The target was a DUF3768 domain-containing protein from Sphingomonadales.

Target sequence: MLTEPIARAEQIAKLNDRARSGFDPSARIMFTRGCLDAFCSGDTQSGLVAQAELIKTMRRHSFEEDAYGERDFGAFTFRGEKVFFKVEYYDLNLEYGSEDPADASITARVVTIMLASEY

Starting nanobody, numbered sequentially along its chain: QVQLVETGGGSVQAGDSLTLSCAASERTSNINRIGWYRQVPGKEREPVAALLVLFELPNYADSVEGRFTISRDNAKNTMYLRMSSLKPEDTAVYYCAAASRTPRGKLIVYWGQGTQVTVSS

Co-folded model of the target and the binder:
Amino acid sequence: MLTEPIARAEQIAKLNDRARSGFDPSARIMFTRGCLDAFCSGDTQSGLVAQAELIKTMRRHSFEEDAYGERDFGAFTFRGEKVFFKVEYYDLNLEYGSEDPADASITARVVTIMLASEY
Amino acid sequence: QVQLVETGGGSVQAGDSLTLSCAASERTSNINRIGWYRQVPGKEREPVAALLVLFELPNYADSVEGRFTISRDNAKNTMYLRMSSLKPEDTAVYYCAAASRTPRGKLIVYWGQGTQVTVSS
């Protein structure tokens, strides 16, 4: 009984790790407008560098405080600003929430990087 | 309809190198990520390497970090996995995958048929 909820949470967490790491080809990684305005308002090249660095920082994030064990949310500092990321679970058409986030075959993950002030 | 075809698999000895190629049957301009995956019979398919194309940002599974390199030919619809210092545990069927975005924003994933890599000790 106790192991079932932990095993399911870890199944979801491993899928979230894959999405965050770029290993889930069906996952989407996106940035909020506020995040883009804060870091990517310069020229195109510096904006792409900032986005790549945000993704790298998210990939390195340590989940030492993860109450539900799903690794679906984190916070870090980037260029003096507090940034959040979250993983959300949709059906494959991105129309409704996933019926089972532990089932990769029916779930599309959206990883969103945002300013803490937008949360 | 886009199809991916893997080539370059084969049988080699531990310590050898091998380069896998993945060619698309049709040109696509909207590829935003590519990846290599592998599967051992009786196990789930696992990621090996992936590339976020817009950022030229690769990532690798821990087990292959430092030994494998993912790349893409800028002039062609061809992607590569350069594998060095091969080990018996690298034996698997290797699949390439590519993801593109439709004009409506839907992400479509294409998979290849797989190519066998066998590494003998």
């Amino acid at each position: 009984m106790l192991t079932e909820p932990i095993a399911r949470a870890e199944q979801i967490a491993k899928l979230n790790d894959r999405a965050r790491s770029g290993f889930d080809p069906s996952a989407r990684i996106m940035f909020t407008r506020g995040c883009l305005d804060a870091f990517c308002s310069g020229d195109t090249q510096s904006g792409l560098v900032a986005q790549a660095e945000l993704i790298k920082t998210m990939r390195r994030h340590s989940f030492e405080e993860d109450a539900y064990g799903e690794r679906d949310f984190g916070a870090f500092t980037f260029r003096g600003e507090k940034v959040f990321f979250k993983v959300e679970y949709y059906d494959l058409n991105l129309e409704y929430g996933s019926e089972d986030p532990a089932d990769a075959s029916i779930t599309a993950r959206v990883v969103t990087i945002m300013l803490a002030s937008e949360y | 309809q886009v199809q991916l075809v893997e080539t370059g698999g084969g049988s080699v000895q531990a310590g050898d190198s091998l380069t896998l190629s993945c060619a698309a049957s049709e040109r696509t301009s909207n590829i935003n990520r590519i990846g290599w995956y592998r599967q051992v019979p009786g196990k789930e398919r696992e990621p090996v390497a992936a590339l976020l194309v817009l950022f030229e940002l690769p990532n690798y599974a821990d087990s292959v970090e430092g030994r494998f390199t993912i790349s893409r030919d800028n002039a062609k619809n061809t992607m590569y996995l350069r594998m060095s210092s091969l080990k018996p545990e690298d034996t698997a069927v290797y699949y390439c995958a590519a993801a593109s975005r439709t004009p409506r924003g839907k992400l479509i994933v294409y998979w290849g048929q797989g190519t066998q890599v066998t590494v003998s000790s």

All structures and binding effects described here were inferred by computation rather than observed.

## Variant 1

Introducing N59F, A99F and L107Q into the binder greatly decreased its predicted affinity, and the starting design remained the incumbent. Binder Asn59 had hydrogen-bonded to the backbone of target Ser21, while Ala99 and Leu107 rested on target Pro25 and Ser26. Phenylalanine cannot form that bond and may have crowded the interface, but no reliable complex emerged to show this.

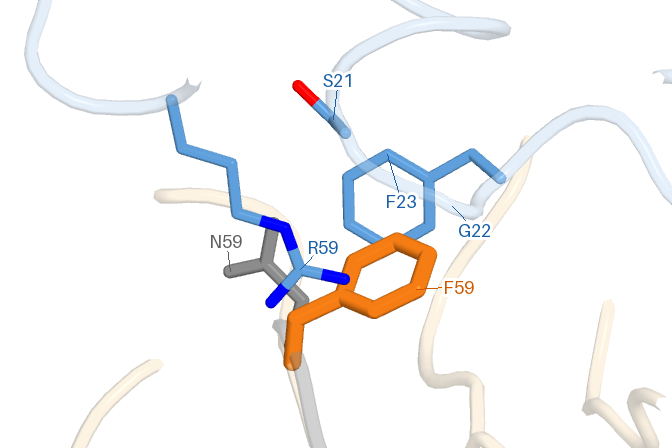
N59F beside target Ser21, Phe23 and Arg59, with the old side chain gray, the new one orange and target residues blue. In every panel, a dashed line is a polar contact in that particular model; the text follows the consensus of the predictions, so the two can differ.

## Variant 2

With R33F, F55K and A99V installed, the nanobody was predicted to be an inferior binder. Phe33 lost arginine's hydrogen bonds to the backbone of target Asp24 and Ala27. Binder Phe55 had covered target Leu48, Gln51, Ala52 and Ile55, a largely nonpolar patch that the charged lysine only grazed. Val99 still met target Pro25, but the binder shifted position.

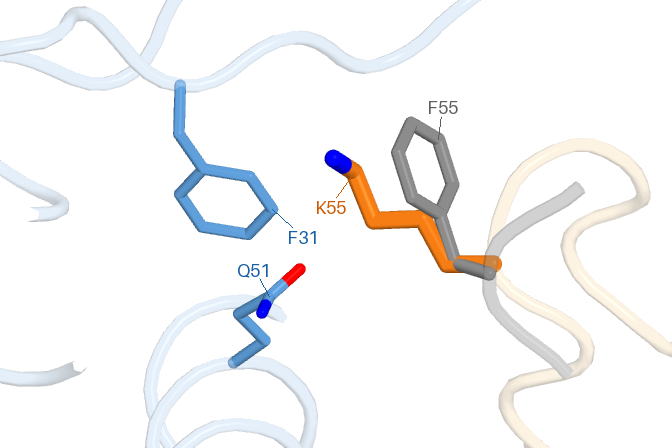
F55K with target Phe31 and Gln51.

## Variant 3

For F55I, L57F and N59G, predicted affinity worsened sharply, and the binder could not be placed with confidence. Binder Leu57 had lain against target Ile55, Lys56 and Arg59. Reshaping two helix contacts while removing the Asn59 side chain may have left CDR2 poorly anchored.

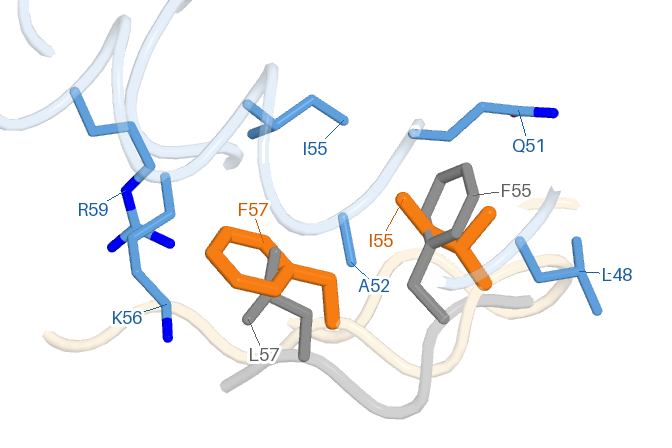
L57F and F55I with target Leu48, Ile55, Lys56 and Arg59.

## Variant 4

Introducing N32Y and F55L decreased the computed affinity. Binder Tyr32 only brushed target Pro25 and Ala27. Leu55 kept most of phenylalanine's partners but no longer reached target Ile55, and binder Val109 left target Ser26. Neither replacement could be singled out as the cause.

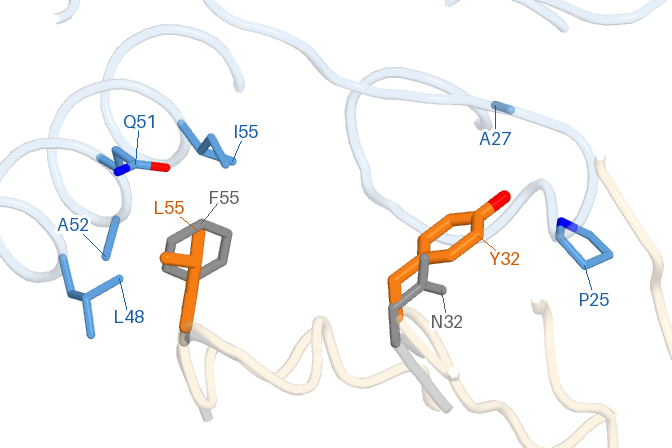
F55L and N32Y with target Pro25, Ala27, Leu48 and Ile55.

## Variant 5

With F55V and K106R installed, the modelled binder was about equivalent to the incumbent, which was retained. Val55 touched only target Ala52, and Arg106 gave up lysine's hydrogen bond to target Asn93. The contacts did not explain why these losses were tolerated.

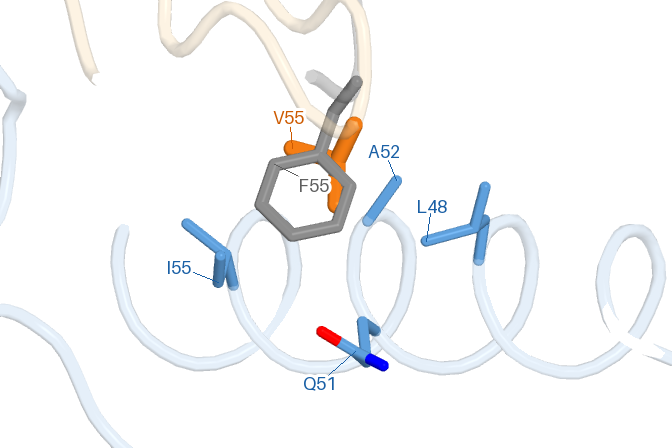
F55V with target Leu48, Gln51, Ala52 and Ile55.

## Variant 6

For N32Y and R101F, predicted affinity improved greatly, and this variant became the incumbent. Where binder Asn32 had lacked a stable partner, tyrosine lay against target Arg28 and hydrogen-bonded to the backbone of target Ile29. Binder Arg101 had held a positive charge near that same arginine, so neutral phenylalanine probably relieved repulsion despite making little contact. The backbone of binder Gly105 also gained a hydrogen bond to target Arg28. Tyr32 had not engaged this way in variant 4, suggesting that its contribution depended on its surroundings.

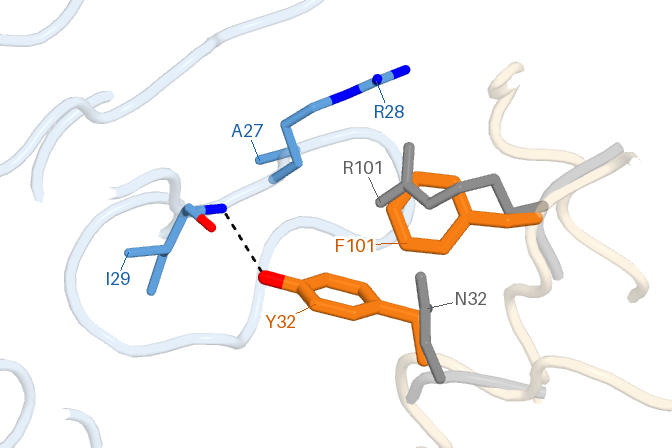
N32Y and R101F with target Ala27, Arg28 and Ile29.

## Variant 7

Introducing R33F and A50V into the new incumbent decreased its expected affinity. Phe33 kept contact with target Pro25 but could not reproduce arginine's hydrogen bonds to the surrounding backbone. Val50 met target Phe23, as alanine had. Either the rigid ring or the bulkier valine may have fitted poorly.

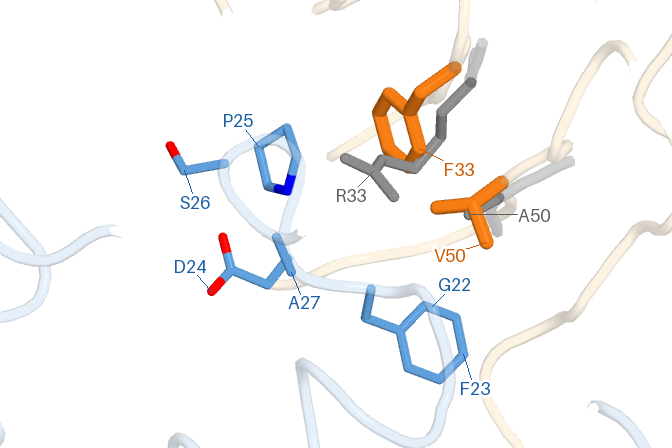
R33F and A50V with target residues Gly22 to Ala27.

## Variant 8

With L52V, P58R and L107N installed, the predicted binder was far inferior. Leu52 and Leu107 had contacted target Ile55 and Ser26, and the Pro58 backbone had hydrogen-bonded to target Arg59. The variant docked differently, with Val52 against target Glu95. Smaller or more polar side chains, together with a positive charge near target Arg59, may have disfavored the original arrangement.

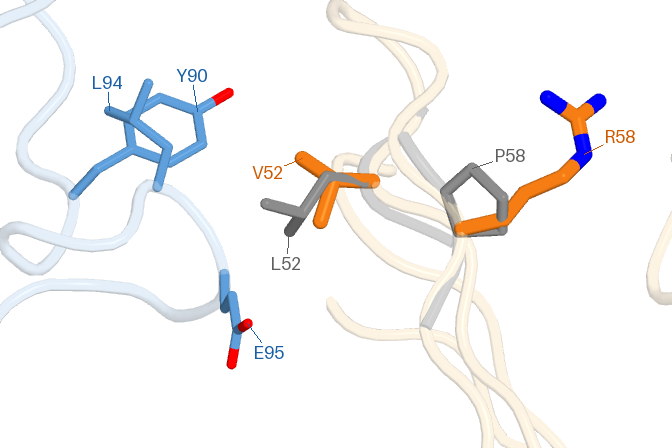
L52V and P58R with target Tyr90, Leu94 and Glu95.

## Variant 9

For L54I, F55S and P58A, computed affinity worsened markedly, and no dependable binding mode was found. Binder Leu54 and Phe55 had both covered target Leu48. Small, polar serine would shield that surface poorly, although the other replacements could also have altered the loop's shape.

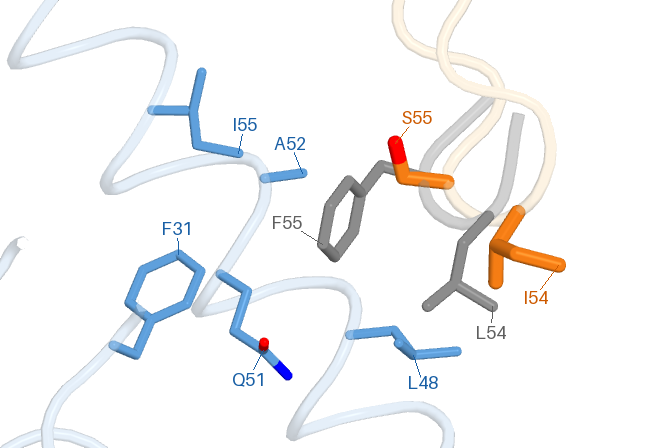
F55S and L54I with target Phe31, Leu48 and Ile55.

## Variant 10

Introducing F55S and G105D greatly decreased predicted affinity and left the complex uncertain. Besides removing the Phe55 ring, the variant altered binder Gly105, whose backbone had bonded to target Arg28. Aspartate might attract arginine, but it also restricts backbone conformations open to glycine.

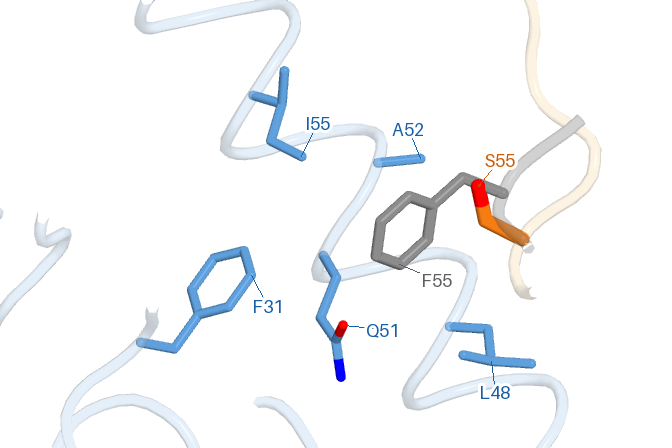
F55S with target Leu48, Gln51, Ala52 and Ile55.

## Variant 11

With Y32F, F55S and N59Q installed, the nanobody was modelled as a far inferior binder, without a convincing orientation. The replacements removed the Tyr32 hydroxyl and lengthened the amide side chain that had reached target Ser21. All three variants containing F55S fared badly, implicating serine without isolating it.

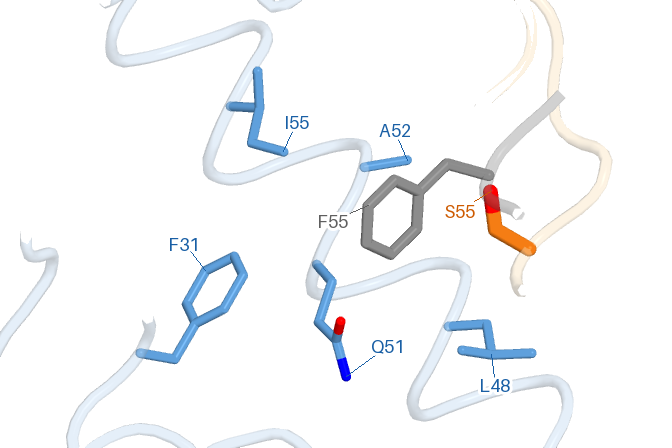
F55S with target Phe31, Leu48 and Ile55.

## Variant 12

For Y32K and V109D, expected affinity worsened severely. Lysine would return a positive charge to the vicinity of target Arg28, and aspartate would put a charge where binder Val109 had covered target Pro25. Both explanations remained tentative because the complex could not be modelled reliably.

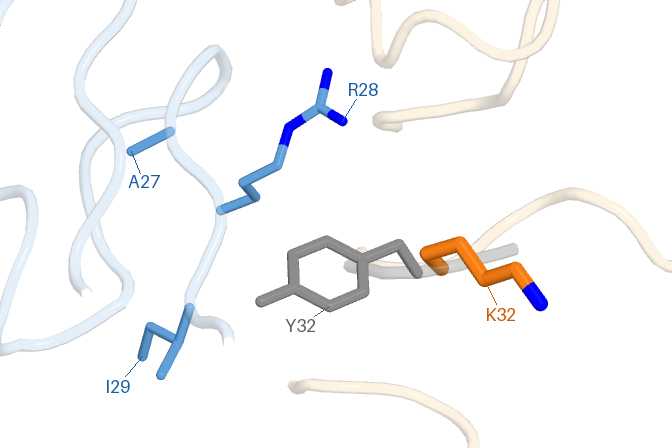
Y32K with target Ala27, Arg28 and Ile29.

## Variant 13

Introducing R33L, F101H and R104G increased predicted affinity, and all three were carried forward in a new incumbent. Leu33 gave up arginine's hydrogen bonds but stayed against target Pro25, so those bonds appeared dispensable. His101 engaged target Arg28 more fully than phenylalanine had, while binder Leu52 and Ala99 gained contacts with target Gly22 and Pro25, respectively. Position 104 had no lasting contact before or after. Closer packing plausibly contributed, but no single replacement could be credited.

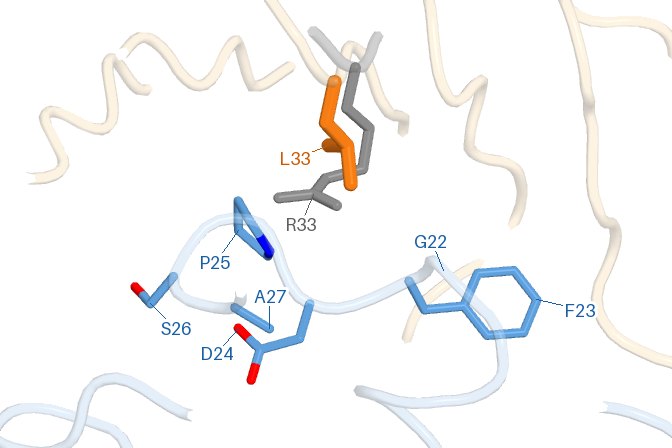
R33L with target Gly22, Asp24, Pro25 and Ala27.

## Variant 14

With Y32S, A50V and L52I installed, the binder was predicted to be far inferior to this incumbent. Ser32 lost tyrosine's marginal contact with target Ala27. Val50 reached target Gly22 as Ile52 withdrew from it, and binder Ala99 left target Pro25. These modest rearrangements did not readily explain so large a decline.

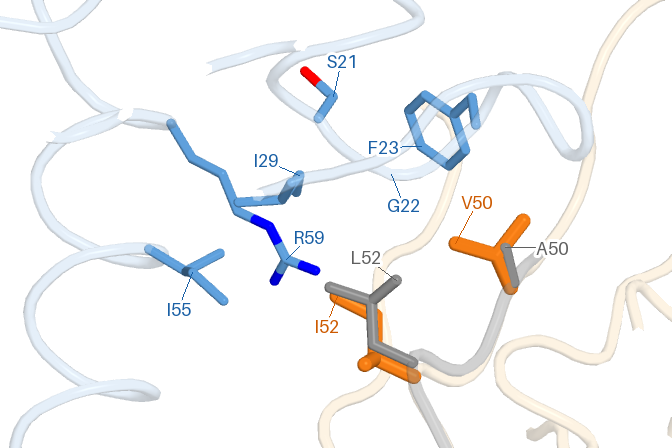
L52I and A50V with target Gly22, Phe23 and Ile55.

## Variant 15

For A99K and V109L, modelled affinity worsened greatly, and no trustworthy placement emerged. Binder Ala99 and Val109 had both rested on target Pro25. A long, charged lysine probably suited this nonpolar contact poorly, and leucine may have added crowding.

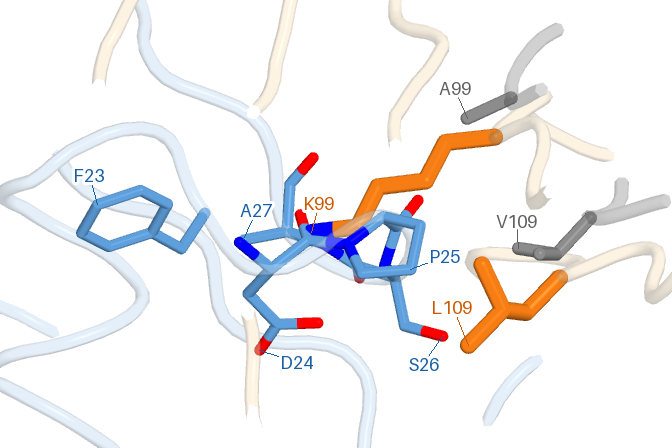
A99K and V109L with target Phe23, Pro25 and Ser26.

## Variant 16

Introducing I31V, L33N and H101F left predicted affinity essentially unchanged, and the incumbent stood. Asn33 exchanged leucine's contact with target Pro25 for a hydrogen bond to the backbone of target Gly22. Phe101 stayed against target Arg28, and position 31 remained unengaged. The new bond may have offset losses in CDR2, including the bond from binder Pro58 to target Arg59.

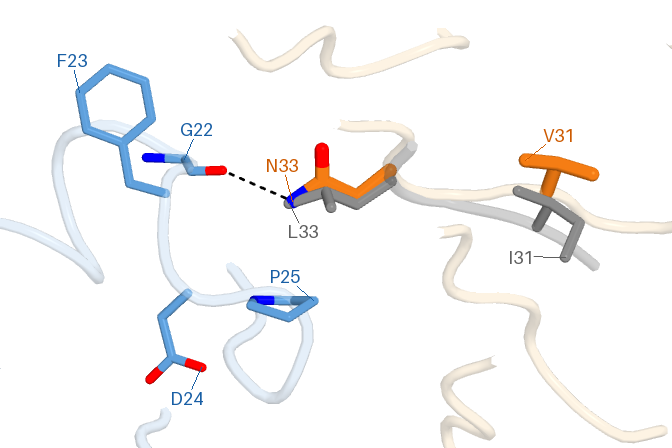
L33N and I31V with target residues Gly22 to Pro25.

## Variant 17

With Y32S, A50Y and P58A installed, the computed binder was far inferior, and its position was unresolved. Binder Ala50 had sat directly against target Phe23, probably leaving little room for tyrosine. Losing the Tyr32 ring or the rigidity of Pro58 could also have mattered.

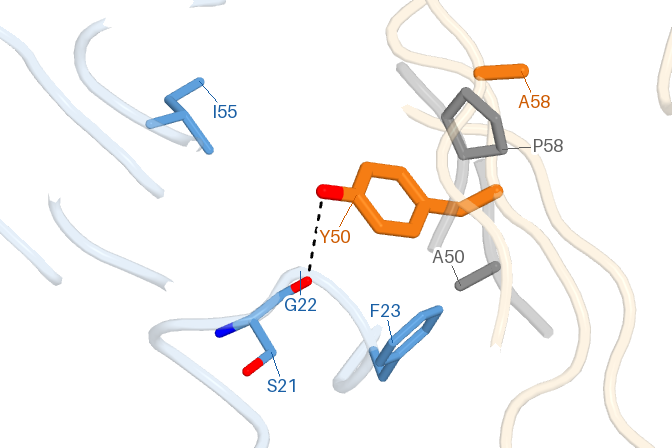
A50Y and P58A with target Ser21, Gly22, Phe23 and Ile55.

## Variant 18

For A99S, H101Y and K106L, predicted affinity was roughly maintained, and none was adopted. Ser99 kept alanine's contact with target Pro25 and added a hydrogen bond to its backbone. Leu106 extended from target Asn93 to Leu94, whereas Tyr101 only skimmed target Arg28. Gains and losses apparently balanced.

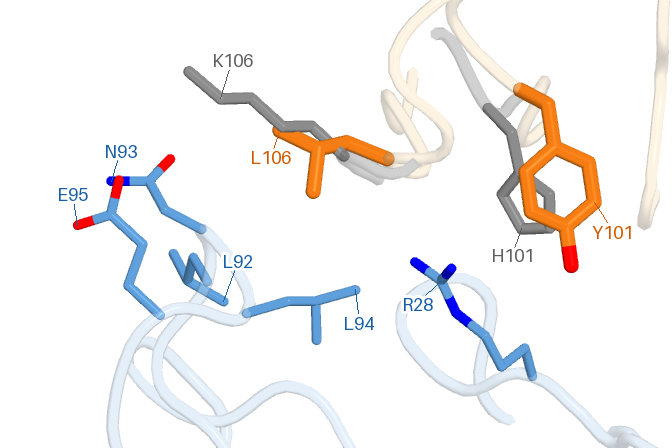
K106L and H101Y with target Arg28, Asn93 and Leu94.

## The resulting design

Variant 13 was the best overall, with predicted binding far better than that of the starting nanobody, from which it differed by N32Y, R33L, R101H and R104G.

Final sequence: QVQLVETGGGSVQAGDSLTLSCAASERTSNIYLIGWYRQVPGKEREPVAALLVLFELPNYADSVEGRFTISRDNAKNTMYLRMSSLKPEDTAVYYCAAASHTPGGKLIVYWGQGTQVTVSS

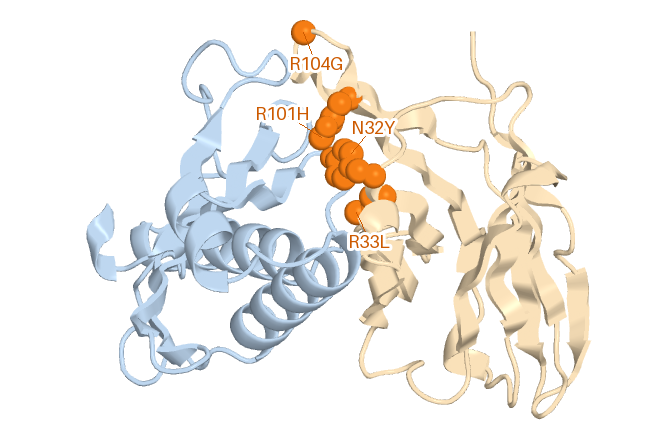
The final complex, with the target pale blue, the binder pale orange and side chains differing from the start as orange spheres.

The predictions favored a largely nonpolar cradle around target Phe23 and Pro25. Binder Pro47 and a small Ala50 met the phenylalanine, Tyr37 hydrogen-bonded to its backbone, and Leu33, Ala99, Val109 and Trp111 surrounded the proline. Asparagine at binder position 33 and serine at 99 were tolerated in combination with other replacements. Hydrophobic binder residues Leu52, Leu54, Phe55 and Leu57 covered the target helix, with the Pro58 backbone and the Asn59 amide hydrogen-bonding to target Arg59 and Ser21. Near target Arg28, the preferred binder paired Tyr32 with an uncharged ring at 101.

Because replacements always came in groups, the features to avoid were less certain. In the binder, the predictions disfavored positive charge at 32 or 101, phenylalanine at 33, enlargement at 50, bulky residues at 99, aspartate at 109, serine or lysine at 55, and replacement of Pro58 or Asn59.